# Residue replacements in a nanobody against a DUF2147 domain-containing protein

The target is a DUF2147 domain-containing protein: MSVRWLCLCCALAVLPAASAASGDPLSGLWMIRDQRTGEPRALVRIDRQGDEYRGTIEKGLRGPNAESPYCDNCEGERRGKPLLGMTILSGVKRRGEVYEDGEILDPDSGKVYDCRLSLREGGRQLQVRGFIGTPLIGETRTWYRVERP

The starting nanobody, numbered sequentially rather than by an antibody scheme, is: QVQLQESGGGLVQPGGSLRLSCAASGFTFSKFVMSWVRQAPEKGLEWVSTIDDDGEFIYYKDSVKGRFTVSRDNAKNTLYLQMNSLKPEDAAQYYCARRPERPPDRRSDGGLLRGQGTQVTVSS

Here is the predicted structure of the unmutated complex.
């Protein structure tokens, strides 16, 4: 006995044009600025791998070879390696509205810090706090989301 | 030899417009990130805008955002700065800039490669 009209009630739920395929507010391209001058220094791409985030230097913005292209002050496996393509942010996990438990490399000094990240300004800014031991003693830098068409 | 030559400066009224040009030669322009910088009398060099090698990344100093537009034509080896709604505080010598190929040490901010500059004067 009759299959009722359920197939004809596919209301064209026109899929919302805003299919937020990503939905990951931390992932994307981020710009690092010179803190004193505001000049762009580098682009870092943050992506998610499993439950962790990593950030990789994708482009230098001070011109080719304006700074040493190598991690000359770094320790261990990073020592003397190219900065372009280097992962400088790793092991970060989302904890509610904060991203923490990770590490960040300062390419200038070669030092590795614990880090905590927080989104600001509707996800257009990233507060990047580097510290050793307690997050109460450290420095915070702001990274800026790069919008691509 | 590497050369950068700025032009298009001049005297304008507040609210006026100027278009600066920078002709580049002696290097593969399309491979370099370029910037505009400026210097007012008795002040240090101030960064204004940056555009990457293919024009996909563009960034401005906050005080000029929305008024200035940087662009480049890689086929013509030319960098441009369109300046609208000019203010007295924009008066300066303007330079297009490229970083040196490689500094000899980690003090990476050895001098910018720039031209002679072009003067922008804003007066009522």
């Amino acid at each position: 006995m009759s299959v009722r009209w359920l197939c004809l009630c596919c209301a064209l739920a026109v899929l919302p044009a805003a299919s937020a395929a990503s939905g990951d507010p931390l992932s994307g391209l981020w710009m690092i600025r010179d803190q004193r001058t505001g000049e762009p220094r580098a682009l870092v791409r943050i992506d998610r791998q499993g439950d962790e985030y990593r950030g990789t230097i994708e482009k230098g913005l001070r011109g080719p070879n304006a700074e040493s292209p190598y991690c000359d002050n770094c320790e261990g496996e990073r020592r003397g390696k190219p900065l372009l393509g280097m992962t400088i942010l790793s092991g970060v996990k989302r904890r509610g509205e904060v991203y923490e438990d990770g590490e960040i490399l300062d390419p200038d000094s070669g030092k590795v810090y614990d880090c905590r990240l927080s989104l600001r300004e509707g996800g257009r800014q990233l507060q990047v706090r580097g510290f050793i031991g307690t997050p109460l003693i450290g420095e915070t830098r702001t990274w800026y989301r790069v919008e691509r068409p | 030899q590497v050369q950068l030559q700025e032009s298009g400066g001049g005297l304008v009224q507040p609210g006026g417009s100027l278009r600066l040009s920078c002709a580049a030669s002696g290097f593969t322009f399309s491979k370099f990130v370029m910037s505009w910088v400026r210097q007012a009398p008795e002040k240090g060099l101030e960064w204004v805008s940056t555009i990457d090698d293919d024009g996909e990344f563009i960034y401005y100093k906050d005080s000029v955002k929305g008024r200035f537009t940087v662009s480049r034509d890689n086929a013509k080896n030319t960098l441009y700065l369109q300046m609208n709604s000019l203010k007295p505080e924009d008066a300066a010598q303007y330079y297009c800039a490229r970083r040196p190929e490689r500094p000899p040490d980690r003090r990476s901010d050895g001098g910018l490669l720039r031209g002679q500059g072009t003067q922008v004067t804003v007066s009522s």

All structures and binding changes here are computed predictions, not measurements.

## D53N + P100G

In the nanobody's CDR2, Asp53 forms a salt bridge with target Lys59, while Pro100 in CDR3 only grazes target Ala66. With both replaced, the variant comes out ahead in the prediction and becomes the parent, the design on which further replacements are made.

The nanobody shifts, Asn53 hydrogen-bonds to Lys59, and Gly100 makes a backbone-to-backbone hydrogen bond with target Gly63. Glycine has the amide hydrogen and flexibility that proline lacks, which may let the two loops pair, though either replacement could be responsible for the gain.

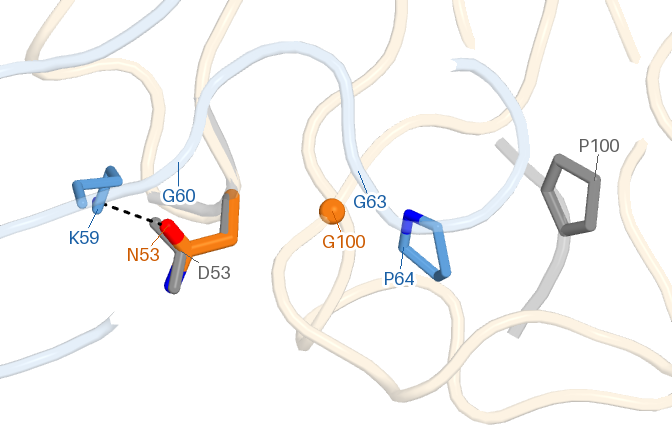
P100G and D53N near target Lys59, Gly63 and Pro64, with the old binder laid onto the new pose, old side chains gray, new ones orange and target residues blue. In every panel, a dashed line is a polar contact in that particular model; only those that persist from model to model count as bonds in the text.

## F32Y + D109G

Neither Phe32 in CDR1 nor Asp109 in CDR3 has a lasting contact with the target. The modelled interaction gets weaker, so the parent stays. Tyr32 and Gly109 find no steady partners either, and the contacts leave the loss unexplained.

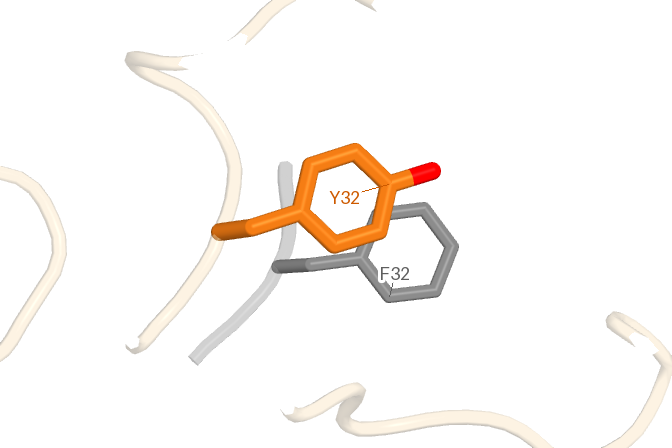
F32Y, with no target residue near enough to be drawn.

## R99M + P104Y

Both replacements are in CDR3. Arg99 forms a salt bridge with target Glu39 and lies against target Arg62 despite their like charges, while Pro104 rests on target Pro64. This variant falls far behind in the prediction.

It cannot be placed reliably on the target. Methionine would relieve the repulsion but forfeit the salt bridge, and removing the proline may loosen the loop.

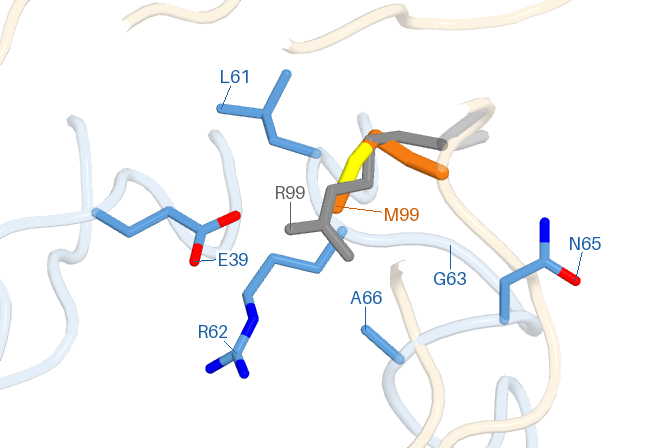
R99M laid onto the parent's pose, near target Glu39, Leu61 and Arg62.

## F57W + L113Y

Phe57 in CDR2 sits on a hydrophobic patch formed by target Met31, Pro40, Leu43, Leu61 and Val146, whereas Leu113 in CDR3 has no steady partner. The modelled interaction gets much weaker, and no dependable pose emerges. An indole may be too large for the seat that the phenyl ring occupies, although L113Y could also contribute.

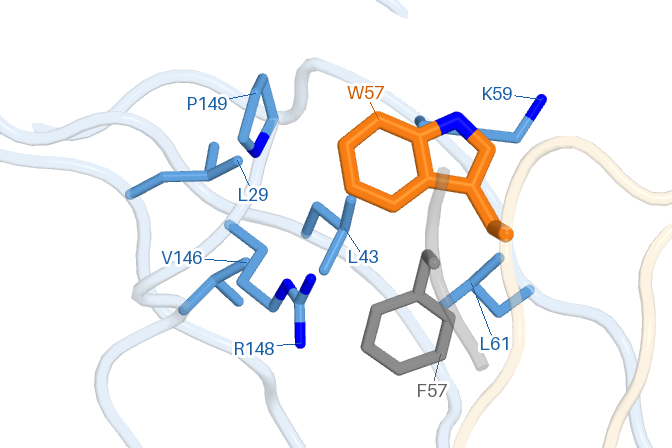
F57W among target Leu29, Leu43, Leu61 and Val146.

## F57Y + R99V

This pair alters the nanobody's Phe57, on the hydrophobic patch, and its Arg99, the partner of target Glu39. In the prediction it comes out far behind the parent.

There is no trustworthy pose to inspect. Tyrosine would bring a hydroxyl to a nonpolar surface and valine cannot form a salt bridge, so each is a plausible liability.

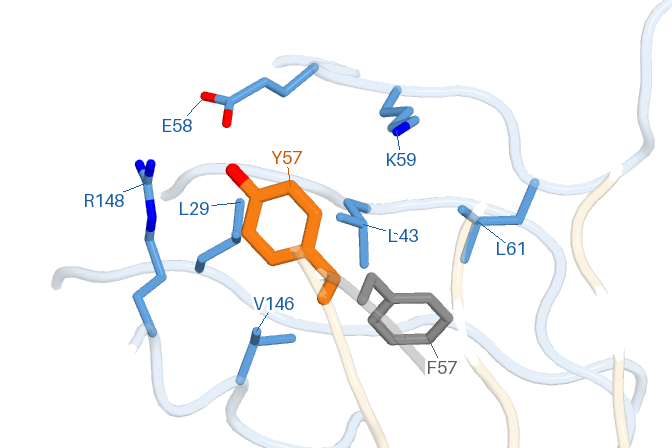
F57Y beside target Leu43, Lys59, Leu61 and Val146.

## Y59L + G100S

Tyr59 in CDR2 lies across target Met31, Arg33 and Pro40, and the nanobody's Gly100 pairs with the backbone of target Gly63. Replacing both makes the modelled interaction far weaker.

The variant's placement is uncertain. Leucine probably covers that surface less well than a flat ring, and serine may restrict a backbone shape that glycine allows.

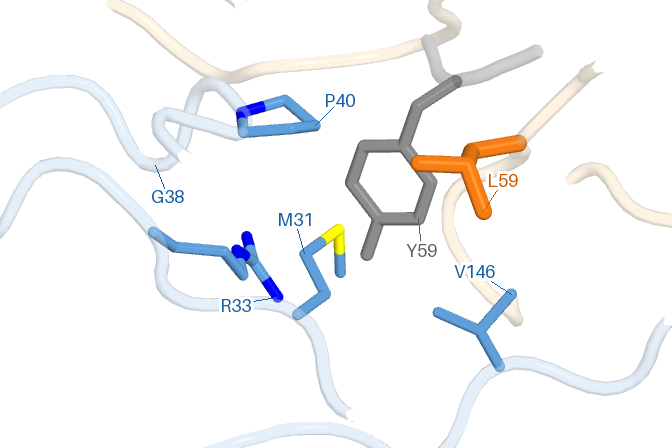
Y59L with target Met31, Arg33 and Pro40.

## T50N + R98Y

Thr50 in CDR2 brushes target Pro40 and Leu61, and Arg98 in CDR3 just reaches target Asn65. The variant ends up far behind in the prediction.

Asn50 hydrogen-bonds to the Leu61 backbone, while Tyr98 holds no contact. The pose shifts, and although the nanobody's Phe57 and Tyr59 pick up target Lys59 and Leu61 respectively, Phe57 leaves target Met31 and Pro40, and nanobody Arg99 loses its bridge to target Glu39. The new contacts seem a poor exchange for the established ones.

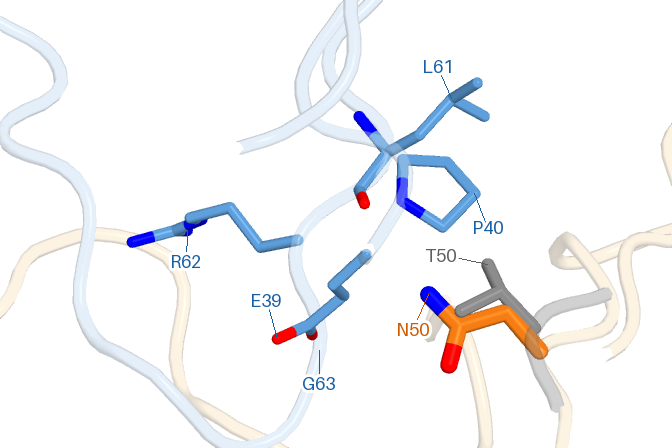
T50N near target Glu39, Pro40 and Leu61.

## V33S + L112D

Val33 in CDR1 leans on target Leu61, and Leu112 in CDR3 makes no consistent contact. Here the modelled interaction gets stronger, and both replacements join D53N + P100G in the parent.

Ser33 still touches Leu61, but the nanobody settles differently and its Ser35 gains a hydrogen bond to target Glu39. The smaller side chain at 33 may permit that adjustment. Asp112 has no steady partner in this structure, though its charge could complement the site's basic residues from a distance.

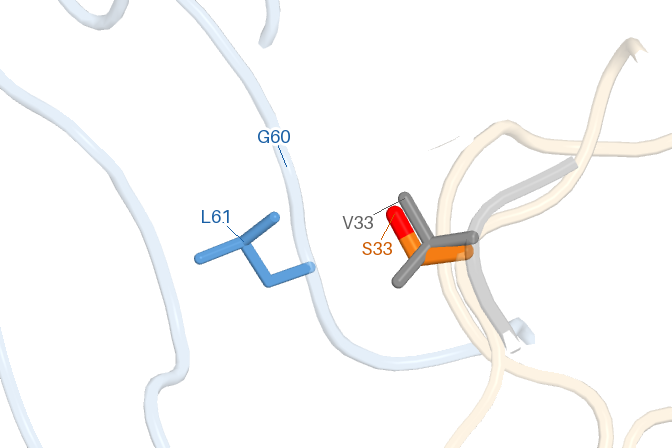
V33S next to target Gly60 and Leu61.

## G55A + F57W

Within CDR2, Gly55 has no regular contact, while Phe57 still covers target Met31, Pro40, Leu43, Leu61 and Val146. The prediction puts this variant far behind the new parent.

Ala55 finds no partner. Trp57 keeps Leu43 and Val146 but trades the rest of the patch for target Leu29 and Arg148. The nanobody also loses the bridge from its Asp54 to target Lys59 and the contact of its Tyr59 with target Arg33. Both variants containing Trp57 have fared badly, which suggests that the larger ring fits poorly.

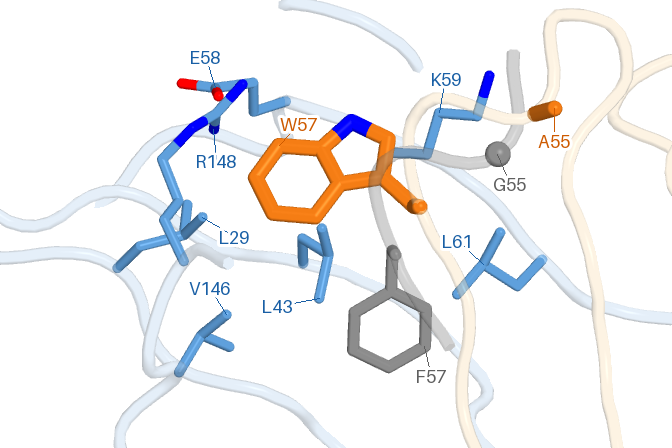
F57W and G55A with target Leu29, Leu43, Val146 and Arg148.

## E56Q + P103F

Glu56 in CDR2 makes glancing contact with target Arg148, and Pro103 in CDR3 has no stable contact. The modelled interaction becomes much weaker, with no convincing pose. Such sparse contacts do not account for the loss, though the proline may help to shape CDR3.

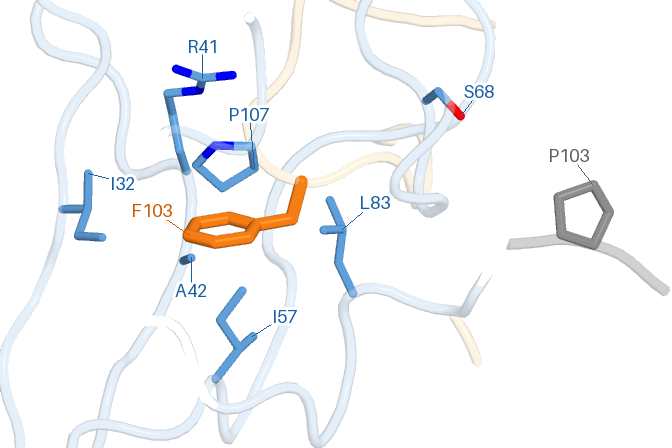
P103F laid onto the parent's pose, near target Arg41, Leu83 and Pro107.

## F32Y + D105Y

In the parent, neither Phe32 in CDR1 nor Asp105 in CDR3 engages the target steadily. With tyrosine at both, the variant comes out ahead in the prediction and takes over as parent.

Tyr105 nestles against target Pro69, Leu83, Pro107 and Asp108, hydrogen-bonding to the backbones of the last two and to the Asp108 side chain. Tyr32 meets target Gly63 and Pro64, and the nanobody's Ser33 and Asn53 gain hydrogen bonds to target Asn65.

Tyrosine plausibly suits position 105 because it offers a ring to the nonpolar residues and a hydrogen-bond donor to Asp108, which would repel an aspartate. F32Y made no steady contact when paired with D109G, but it does here and may share the credit.

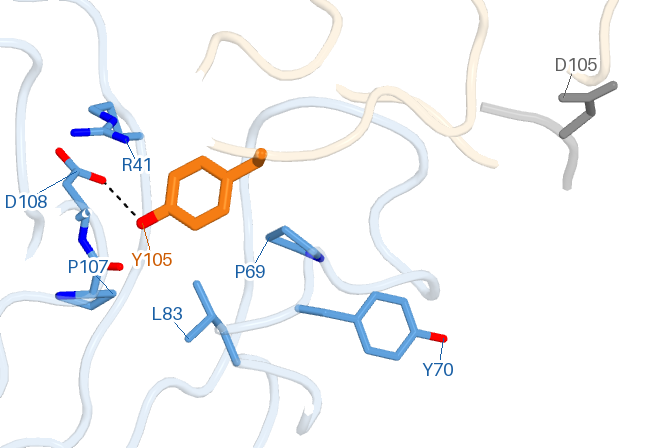
D105Y with target Pro69, Leu83, Pro107 and Asp108, the old binder laid onto the new pose.

## S33V + R106K

The nanobody's Ser33 now touches target Leu61 and hydrogen-bonds to target Asn65 through both backbone and side chain. Arg106 in CDR3 lies on target Tyr70 and forms a salt bridge with target Asp72. Changing the two weakens the modelled interaction.

In the shifted pose, Val33 retains only Leu61 and Lys106 has no steady partner. Nanobody Tyr32 lets go of target Gly63, and nanobody Asn53 of Asn65. Valine lacks serine's hydroxyl, and lysine keeps the charge without arginine's flat guanidinium group, so both may give up something specific.

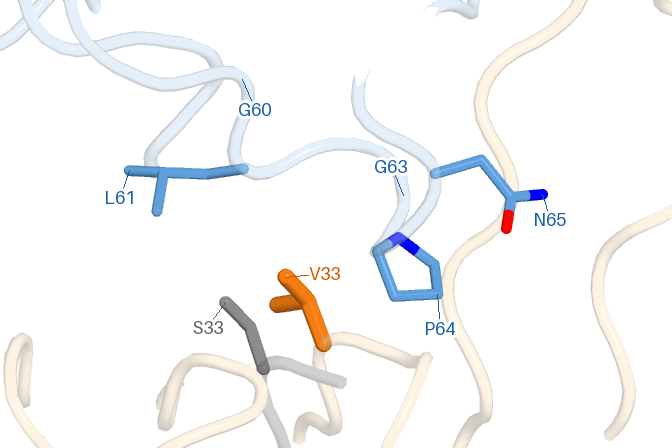
S33V near target Leu61, Gly63 and Asn65.

## G100D + R102L

In CDR3, the Gly100 backbone now hydrogen-bonds to target Arg62. Nanobody Arg102 also lies against Arg62 and forms a salt bridge with target Asp34, close to target Arg36 and Arg41. This variant lands far behind in the prediction.

Asp100 only skims target Arg62 and Gly63, and Leu102 is disengaged. The nanobody moves, gaining contacts that include a bridge from its Glu56 to target Arg148, but losing hydrogen bonds to target Asn65 and packing against target Met31. Removing positive charge might seem to suit an arginine-rich surface, yet the specific pairings appear to matter more.

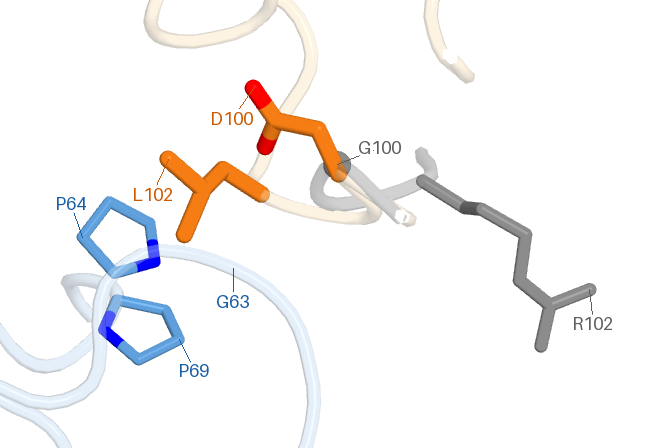
R102L and G100D with target Gly63, Pro64 and Pro69, the old binder laid onto the new pose.

## G100K + D109L

The nanobody's Gly100 holds target Arg62 through its backbone, while its Asp109 lightly touches target Pro64. The modelled interaction is far weaker after these replacements, and no reliable pose is found. Lysine would add bulk and positive charge beside Arg62, a likely cost that cannot be separated from the effect of D109L.

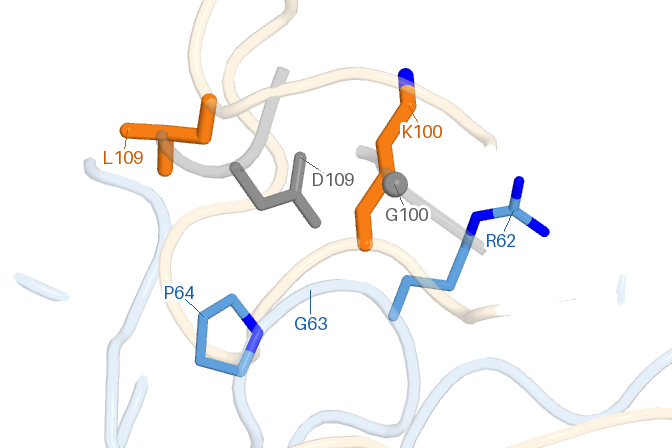
G100K and D109L laid onto the parent's pose, beside target Arg62, Gly63 and Pro64.

## D54L + R102A

Asp54 in CDR2 has only marginal contact with target Lys59, whereas Arg102 in CDR3 engages target Asp34 and Arg62. Against the parent, the variant comes out far behind in the prediction.

Neither new side chain keeps a contact. Nanobody Phe57 slides from target Met31 and Pro40 toward Leu29 and Lys59, and nanobody Ser33 loses its backbone bond to target Asn65. Both variants lacking Arg102 lose heavily, consistent with its salt bridge helping to hold the pose, although neither changes it alone.

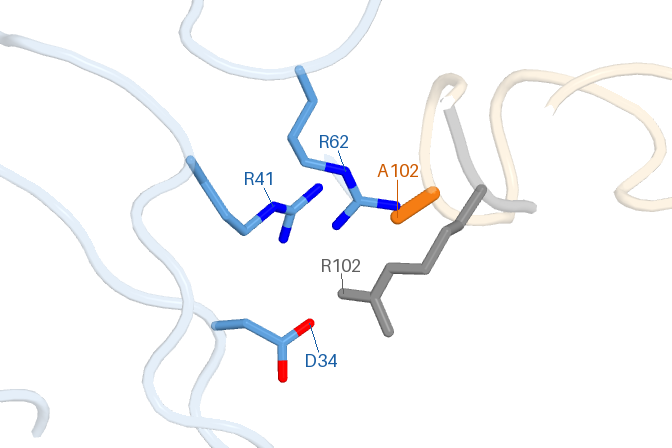
R102A with target Asp34, Arg41 and Arg62.

## Y59L + G100S on the current parent

This pair returns in a different background, with nanobody Tyr59 still on target Met31, Arg33 and Pro40, and nanobody Gly100 bonded to target Arg62. Once again the modelled interaction gets much weaker, and the pose is unresolved. The contacts acquired in the meantime apparently cannot make up for losing the ring, the glycine or both.

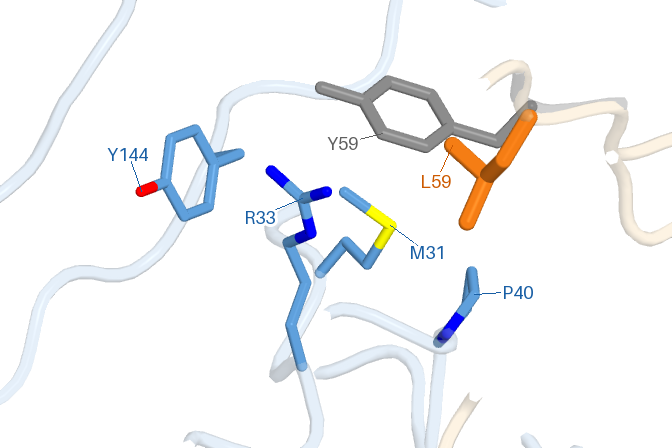
Y59L laid onto the parent's pose, near target Met31, Arg33, Pro40 and Tyr144.

## G100Q + D109I

These CDR3 replacements remove Gly100, bonded to target Arg62, and Asp109, at the fringe of target Pro64. The prediction leaves the variant far behind.

No credible pose results. Glutamine is neutral, so a positive charge at 100 is not needed for such a loss. A preference for glycine's backbone freedom would fit every residue tried there, though each came with a second replacement.

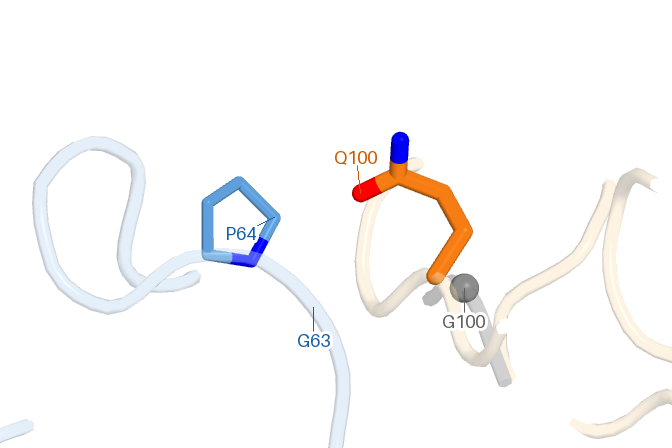
G100Q beside target Gly63 and Pro64.

## D53N + P100G + V33S + L112D + F32Y + D105Y

The best design is the parent established by F32Y + D105Y. It comes out far ahead of the starting nanobody in the prediction, with a confidently modelled interface.

Its sequence is: QVQLQESGGGLVQPGGSLRLSCAASGFTFSKYSMSWVRQAPEKGLEWVSTIDNDGEFIYYKDSVKGRFTVSRDNAKNTLYLQMNSLKPEDAAQYYCARRGERPPYRRSDGGDLRGQGTQVTVSS

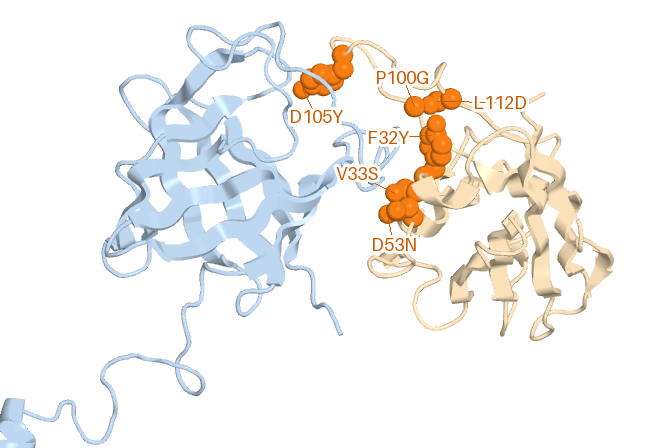
The whole final complex, with the target pale blue, the binder pale orange and side chains that differ from the start as orange spheres.

## What this target wants from a binder

The predictions favor aromatic packing on the target's hydrophobic patch: phenylalanine at binder position 57, tyrosine at 59, and framework Trp47, never varied, against target Gly38 to Pro40. Around this they favor small polar side chains. Binder Asp52 and Asn53 meet target Lys59, binder Ser33 and Asn53 meet target Asn65, and binder Ser35 meets target Glu39, while binder Tyr32 covers target Gly63 and Pro64.

In CDR3, the preferred pattern is glycine at 100, tyrosine at 105 beside target Pro107 and Asp108, and arginines at 99, 102 and 106, paired with target Glu39, Asp34 and Asp72 respectively. Binder Asp112 also bridges to target Arg62 in the final model.

Because replacements always come in pairs, preferences at single positions remain inferences. With that limit, the predictions argue against enlarging the binder's Phe57, removing its Tyr59 ring, adding a side chain at 100, or replacing its CDR3 prolines at 103 and 104. They also favor keeping the salt-bridging arginines, even where these sit near the target's own positive charges.